Designing a nanobody against an ArdC-like antirestriction protein

The surface this nanobody covers is made of two helical stretches, a loop that interrupts the first of them, and a neighboring patch of strand and loop. It belongs to an ArdC-like antirestriction protein from Sphingomonadaceae, and the sequence used may represent a single domain.

Target sequence: MLGIRRPFRGPDYHSLWATQRGADHRVGGSQAFYHTRDDYIQMPPFKVFHSADDYYATLAHEAVHLAGHESRLNRKTLISTSRADYARDELVAELGACFIGAIVGFKVEEREDHAAYLEHWLTALRNDKRAIFEAAREAQNAADYLLAMMLDQGG

Starting nanobody (VHH) sequence: QVQLVESGGGLVQPGGSLRLSCAASGFTFGNVMMSWVRQAPGEGFEWVSSIVRGREFNDGDSAKGRFTTSRDDAKNTLYLQMSNLQPEDTGVYYCATDKFGLEISEFTSWGQGTQVTVSS

This is the structural model for those sequences.
């Protein structure tokens, strides 16, 4: 039993929110995002999401962006004004959310259009295998970083 | 259906400023990439900027540093603040989008355009 992760249930989002304790977080609006210049995450209210998994998959995506801040993992694609780097960092965030969801127990496919968005970002990189591999590596780094913070909070 | 309506264009002297608006209906901005594209007379389309999730991109914009893209989610409206305008900025400015596209050739929804003329 010890080797089996309990499925993520309900509002056990405290561990994910711990990644934002040194930065502003906001609840409001109709969109989730990480604001790169001001270093904060905004989430719509929990109740407007179709499911808890939808909410936490969305939060994990934005937390992967947050992990890339210069004071953390310092991922250059996070702050670039290039469309190619935007596609790379979005792929990092989608893959990172997948890695986190596999460990924490939420279903990333509950996010609206997850599969279509992933396909789009992979296509946008024009099958540049080096960029796709680097995005997967950065996604794993972000997931490890965020999960380490979650475990420290759960003590 | 998706509709995009630009406004705010006009005649301005070199060094002047304009703020263009693009009112969107038939969808919520959400995670959709919204773009500004311009076209000088007799020329092809030139990407000016894009914005998604509050993150601006301008890698095809020779006006880098003079233009700022923003959006107002409550009004479902995209903005382009242009400053220090020069004659080479003259053209028709369009807002455009595609749910997934990053290239002009992929944009499926376009506004009618608004004319910007920078002239003495």
């Amino acid at each position: 039993m010890l080797g089996i992760r309990r499925p993520f249930r309900g509002p056990d989002y405290h561990s994910l929110w711990a990644t934002q304790r040194g930065a502003d977080h906001r609840v409001g609006g109709s969109q989730a995002f990480y604001h790169t210049r001001d270093d904060y995450i905004q989430m719509p209210p929990f109740k407007v999401f179709h499911s808890a998994d939808d909410y936490y998959a969305t939060l994990a995506h934005e937390a992967v962006h947050l992990a890339g801040h210069e004071s953390r993992l310092n991922r250059k694609t996070l702050i670039s004004t290039s469309r190619a780097d935007y596609a790379r960092d979005e792929l990092v965030a989608e893959l990172g959310a997948c890695f986190i969801g596999a460990i924490v127990g939420f279903k990333v496919e509950e996010r609206e259009d997850h599969a279509a968005y992933l396909e789009h970002w992979l296509t946008a990189l024009r099958n540049d295998k080096r960029a796709i591999f680097e995005a997967a590596r950065e996604a794993q780094n972000a997931a490890d970083y965020l999960l380490a913070m979650m475990l420290d909070q759960g003590g | 259906q998706v509709q995009l309506v630009e406004s705010g264009g006009g005649l301005v002297q070199p060094g002047g400023s304009l703020r263009l608006s693009c009112a969107a209906s038939g969808f919520t901005f959400g995670n959709v990439m919204m773009s500004w594209v311009r076209q000088a007379p007799g020329e092809g389309f030139e990407w000016v900027s894009s914005i998604v999730r509050g993150r601006e991109f301008n890698d095809g914009d020779s006006a880098k540093g003079r233009f700022t893209t923003s959006r107002d989610d409550a009004k479902n409206t995209l903005y382009l603040q242009m400053s220090n305008l020069q004659p080479e900025d003259t053209g028709v400015y369009y807002c455009a989008t595609d749910k997934f596209g990053l290239e002009i050739s992929e944009f499926t929804s376009w506004g009618q355009g608004t004319q910007v003329t920078v002239s003495s």

Residues are numbered sequentially along each chain, without an antibody numbering scheme. All structures and binding effects described here come from computation, not experiment.

In the starting model, the binder's CDR2 runs along the target from T77 to Y86, CDR3 reaches from target R83 to the helix bearing D113, Y117 and W121, and CDR1 lies near target Q31 and Y117. Each candidate is made from, and compared with, the best design so far, called the parent.

1. The first candidate changes F to L at position 57 in CDR2 and E to Y at position 103 in CDR3. It is predicted to bind far more tightly than the starting design. L57 keeps the phenylalanine's contacts with target T81 and Y86 and adds R83. Y103 lies against that same arginine, which the glutamate only grazed, and binder L102 now packs there too. An arginine's hydrocarbon stem and flat tip suit aliphatic and aromatic neighbors, so better packing around R83 is a plausible cause, although the two mutations cannot be credited separately. This candidate becomes the parent.

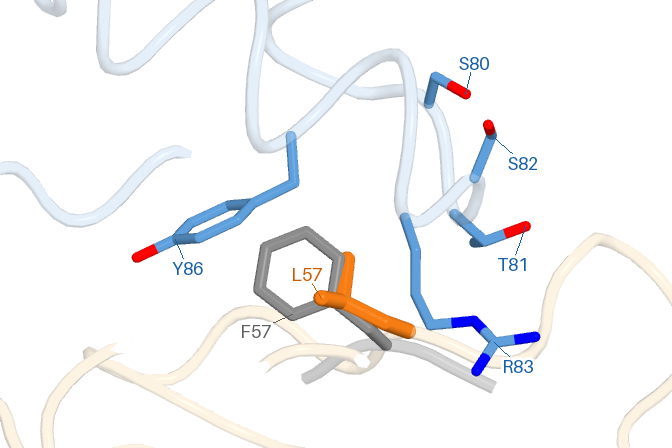
F to L at position 57 near target T81, R83 and Y86, with the old side chain gray, the new one orange and target residues blue. The close-ups each come from a single predicted structure, whose polar contacts are dashed; the text follows the consensus of the predictions, so the two can differ.

2. Introducing G to R at position 30 in CDR1 and R to I at position 55 in CDR2 leaves the predicted affinity essentially unchanged. R30, like the glycine, only brushes target Q31. Isoleucine cannot make the hydrogen bonds that R55 donates to the backbone of target T77, L78 and S80, and it rests on T36 instead. Several hydrogen bonds elsewhere also disappear, so the contacts do not explain the even result. The parent is kept.

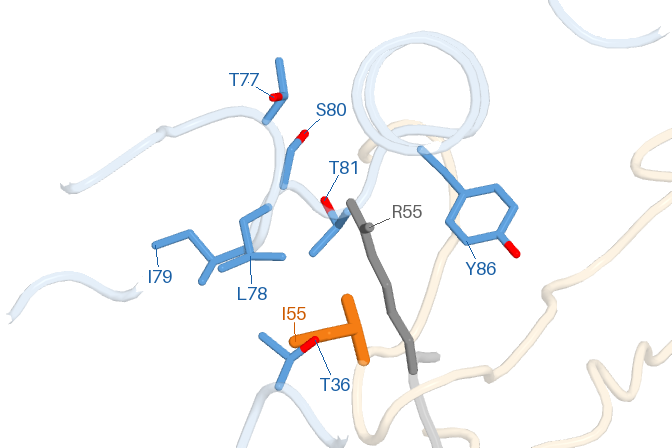
R to I at position 55, with target T36, T77, L78 and S80.

3. When D to L at position 59 in CDR2 is modeled, the complex is greatly destabilized. The parent's D59 pairs backbone to backbone with target T81, hydrogen bonds to the backbone of R83 and forms a salt bridge with its side chain. Leucine is similar in size but has neither the charge nor the side-chain oxygens, and the candidate cannot be placed on the target with confidence. The carboxylate probably anchors CDR2, and D59 stays.

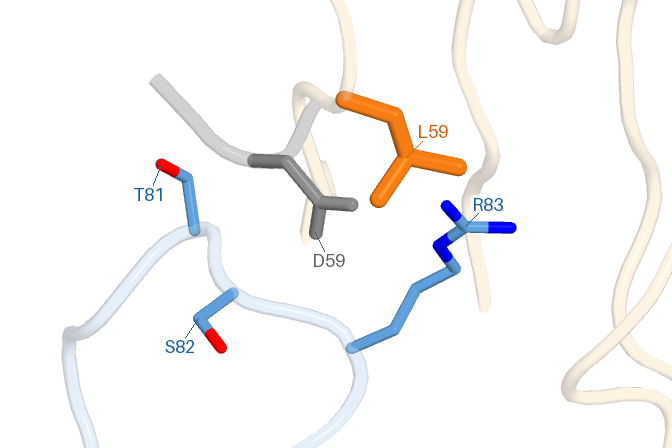
D to L at position 59, laid onto the parent's pose beside target T81, S82 and R83.

4. With R to Q at position 55, the candidate is predicted to be about as strong a binder as the parent. Glutamine still hydrogen bonds to the backbone of target L78 and S80, but gives up the bond to T77 and the packing against L78 and Y86. Together with candidate 2, this suggests that the arginine's many contacts add little net stability, perhaps because water serves these polar groups nearly as well. The parent is unchanged.

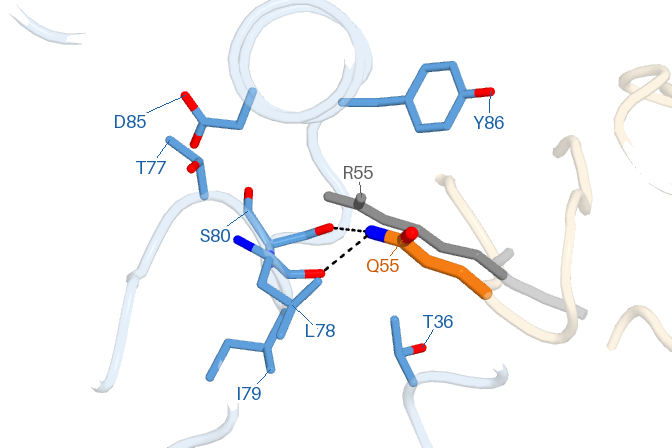
R to Q at position 55, with target T77, L78, S80 and Y86.

5. Changing F to M at position 100 and L to D at position 102, both in CDR3, likely loosens binding. F100 lies across target A116, Y117 and H120, whereas methionine holds only Y117. L102 packs against target R83, Y86 and W121, whereas aspartate leaves these and merely skims H120. Binder Y103 also loses its packing on R83. A charged group is probably a poor fit beside the target's aromatic rings, but either mutation could account for the decline. Neither is kept.

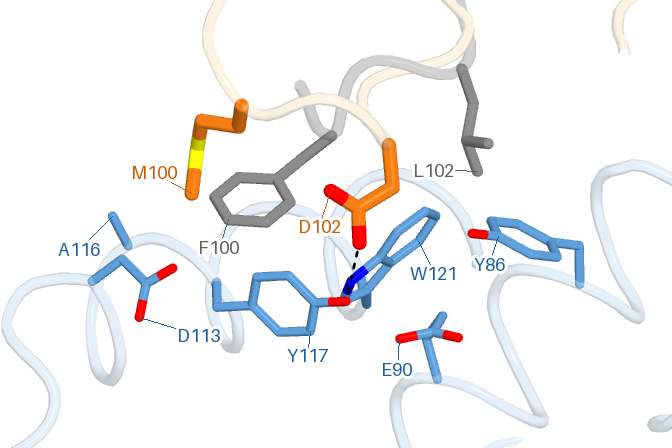
F to M at position 100 and L to D at position 102, with the parent laid onto the new pose near target Y86, Y117 and W121.

6. Introducing K to P at position 99 in CDR3 sharply decreases the predicted affinity. The lysine is only in glancing contact with target D113 in this parent, and proline makes no lasting contact, so the direct loss seems too small to explain the result. Proline restricts the backbone and lacks an amide hydrogen, and it may reshape the loop. Consistent with this, the adjacent F100 loses its packing on target Y117, although other residues gain contacts. K99 is retained.

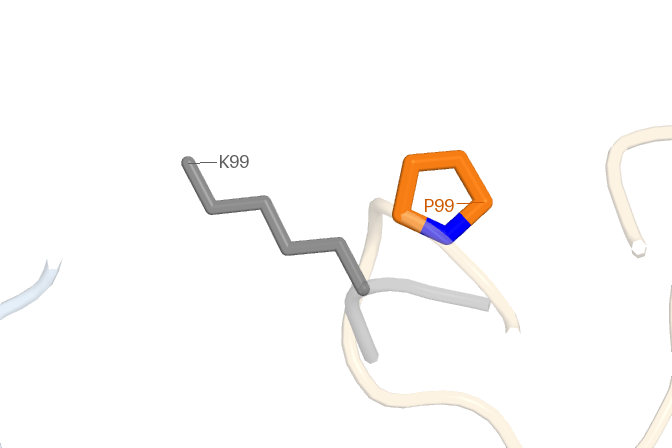
K to P at position 99, with the parent laid onto the new pose and no target residue near enough to draw.

7. When G to T at position 30 is modeled, the stability of the complex is essentially unaffected. Threonine packs against target Q31, which glycine hardly reaches. A small contact with a polar loop residue apparently buys little, and the parent stands.

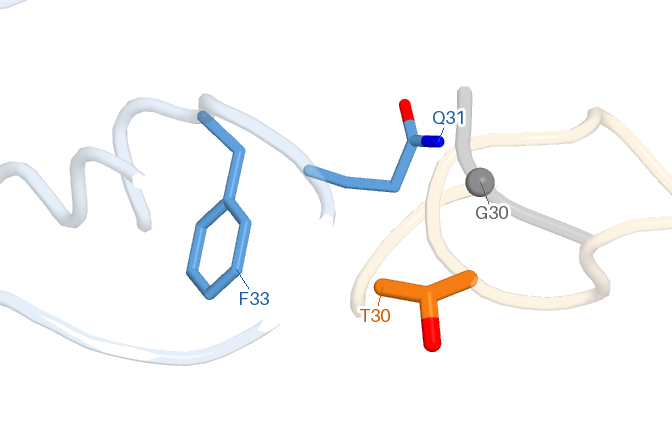
G to T at position 30, with target Q31 and F33.

8. The candidate carrying L to Y at position 57 and F to S at position 100 is a weaker predicted binder than the parent. Y57 touches target T81 and Y86 but not R83, just as the original phenylalanine did. S100 hydrogen bonds to target H120 and contacts W121, but no longer covers A116 and Y117. Lost packing at either position could be responsible, and the added hydrogen bond does not rescue the pair. Both mutations are dropped.

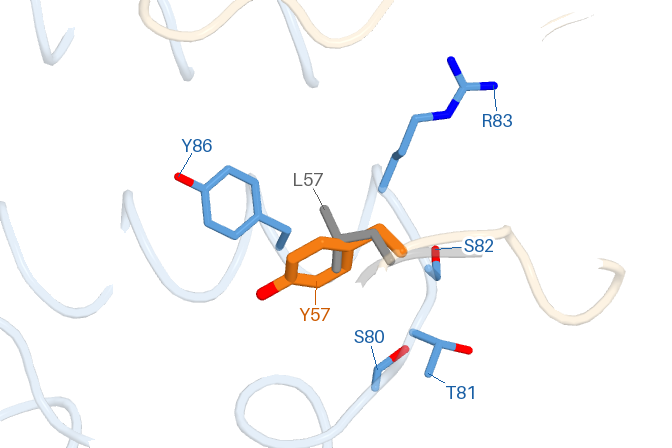
L to Y at position 57, with target T81, R83 and Y86.

9. With R to V at position 55 and K to R at position 99, binding is likely on par with the parent's. Valine, like isoleucine earlier, trades the hydrogen bonds to the target backbone for packing on T36. R99 forms a salt bridge with target D113. A gain could be offsetting a loss, but the earlier results also fit a simpler reading, that position 55 is tolerant. The parent is kept.

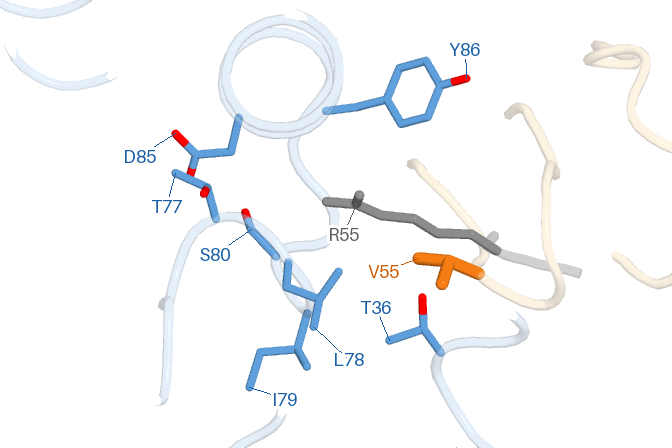
R to V at position 55, with target T36, T77, L78 and S80.

10. Introducing F to L at position 100 makes no appreciable difference to the predicted affinity. Leucine gives up target A116 but still packs on Y117 and H120 and keeps the backbone hydrogen bond to H120. An aliphatic side chain can evidently stand in for the ring here. With no gain, the mutation is not carried forward.

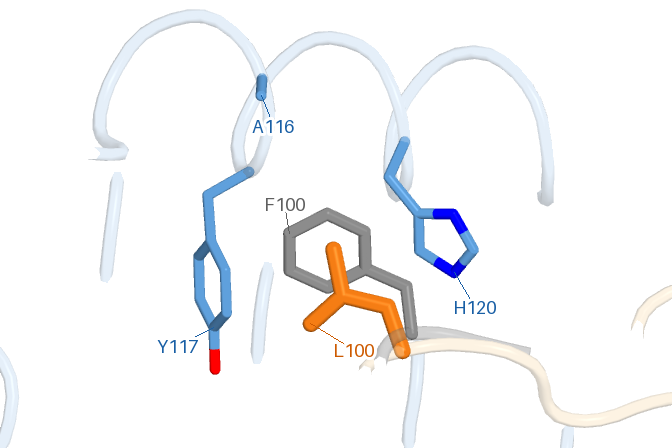
F to L at position 100, with target A116, Y117 and H120.

11. When K to R at position 99 is modeled alone, the complex is about as stable as the parent's. This time the arginine has no persistent target contact, so the salt bridge of candidate 9 is not a dependable feature. Doing without the D113 contact costs little, which supports a backbone explanation for the proline result. K99 stays.

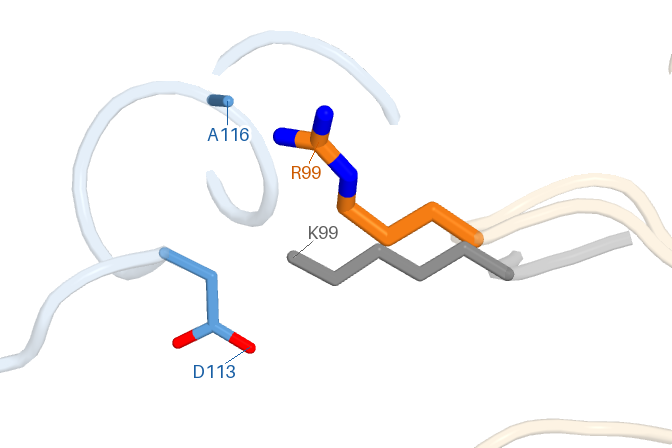
K to R at position 99, with target D113 and A116.

12. Set against the parent, the candidate with D to W at position 59 and Y to D at position 103 is predicted to be a far weaker binder. No reliable binding arrangement emerges, so its contacts cannot be read. Tryptophan removes the carboxylate that engages target R83, and aspartate removes the ring that packs against it. Losing D59 may be sufficient, as in candidate 3, and a negative charge at position 103 does not compensate. Neither mutation is kept.

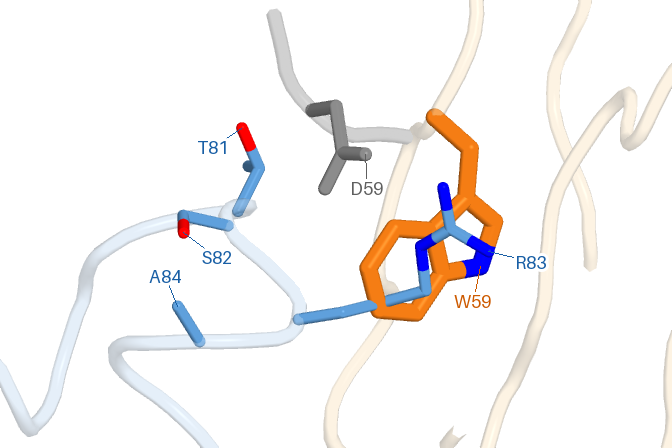
D to W at position 59, laid onto the parent's pose beside target T81, R83 and A84.

13. Changing N to Y at position 31 in CDR1 likely leaves binding level with the parent's. The asparagine packs on target Q31 and hydrogen bonds to the backbone of A32, while the longer tyrosine reaches Y117 instead. Binder F29 also gains contact with target S30. The exchange of polar for aromatic contact appears roughly even, and N31 remains.

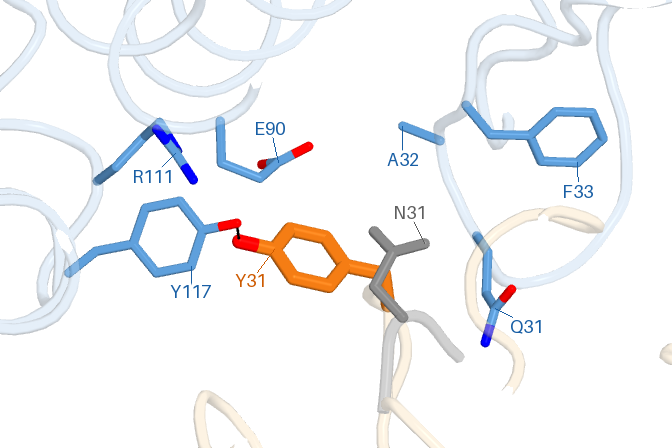
N to Y at position 31, with target Q31, A32 and Y117.

14. Introducing F to W at position 100 increases the predicted affinity. Tryptophan preserves the packing on target A116, Y117 and H120 and the backbone hydrogen bond to H120, and it extends to D113. Its larger ring system probably covers more of this helix face. Because the mutation is made alone, the gain can be assigned to it, and this candidate becomes the parent.

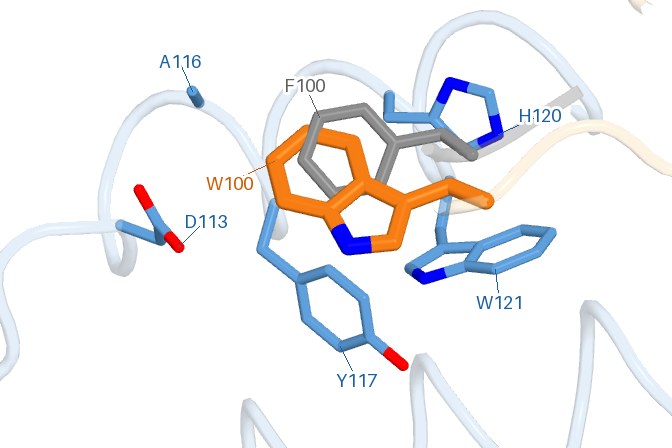
F to W at position 100, with target D113, A116, Y117 and H120.

15. When G to S at position 30 is modeled on the new parent, stability is much the same. Serine makes only fleeting contact with target S30 and Q31. As with arginine and threonine, the side chain seems too peripheral to matter, and glycine is retained.

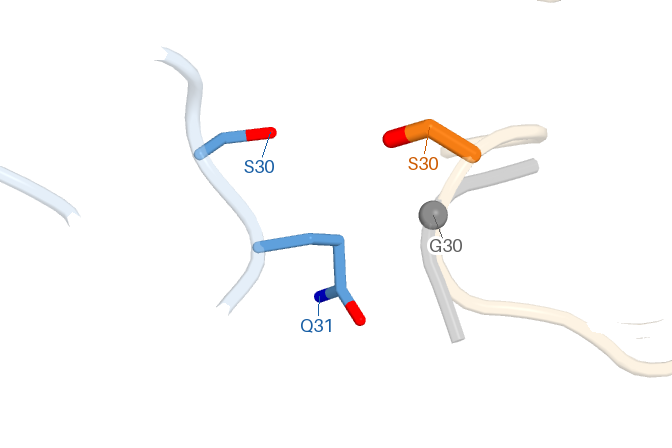
G to S at position 30, with the parent laid onto the new pose near target S30 and Q31.

16. The candidate with T to R at position 28 in CDR1 and W to Y at position 100 is a weaker predicted binder than the parent. T28 only grazes target S30, and R28 finds no stable partner. Y100 keeps target Y117 and H120 and hydrogen bonds to D113, but loses the packing on D113 and A116. Reduced coverage of the helix is the likelier cause, though an effect of R28 cannot be excluded. The parent is kept.

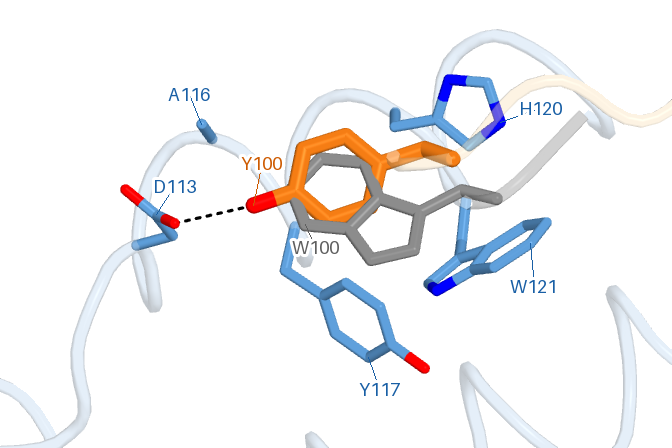
W to Y at position 100, with target D113, A116, Y117 and H120.

17. With K to R at position 99, now beside W100, binding is likely on par with the parent's. In this background both lysine and arginine form a salt bridge with target D113, so one positive group simply replaces another. Added contacts between binder N31 and target Q31 bring no clear benefit, and the mutation is not kept.

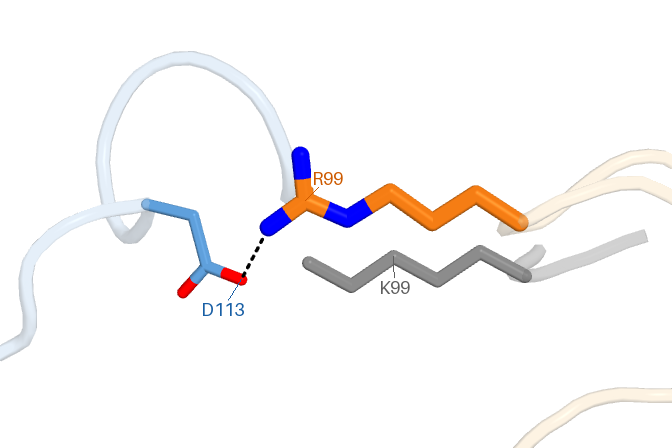
K to R at position 99, with target D113.

The best design is candidate 14, which carries F to L at position 57, F to W at position 100 and E to Y at position 103. It is predicted to bind far better than the starting design, with moderate confidence in the modeled interface.

Final sequence: QVQLVESGGGLVQPGGSLRLSCAASGFTFGNVMMSWVRQAPGEGFEWVSSIVRGRELNDGDSAKGRFTTSRDDAKNTLYLQMSNLQPEDTGVYYCATDKWGLYISEFTSWGQGTQVTVSS

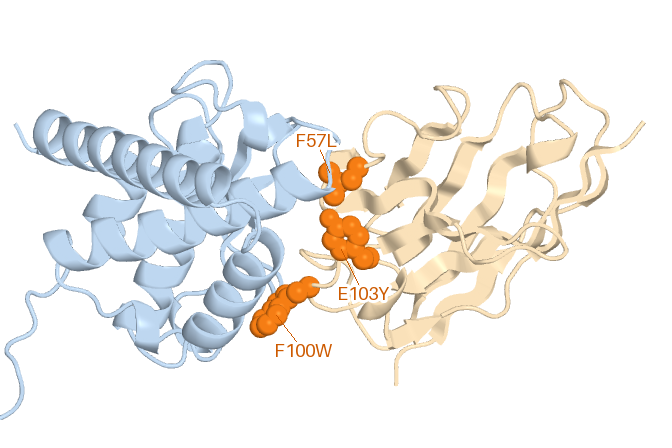
The final complex, with the target pale blue, the binder pale orange and the side chains that differ from the start as orange spheres.

The predictions favor a binder that surrounds target R83 with both charge and packing. Aspartate at binder position 59 supplies the salt bridge, and both candidates that replace it with a hydrophobic residue fare far worse. L57, L102 and Y103 supply the packing, with L57 and L102 also meeting target Y86, although none of these three is tested alone. On the helix from target D113 to H120, the predictions favor a broad hydrophobic side chain at binder position 100, with tryptophan ahead of phenylalanine and leucine about equal to phenylalanine.

Binder positions 30, 31 and 55 tolerate the mutations tried without a predicted gain, and position 99 accepts lysine or arginine. The models argue against proline at position 99 and against removing the carboxylate at position 59. Less certainly, since the evidence comes from paired mutations, they also disfavor aspartate at position 102 and giving up packing at position 100 in exchange for a hydrogen bond.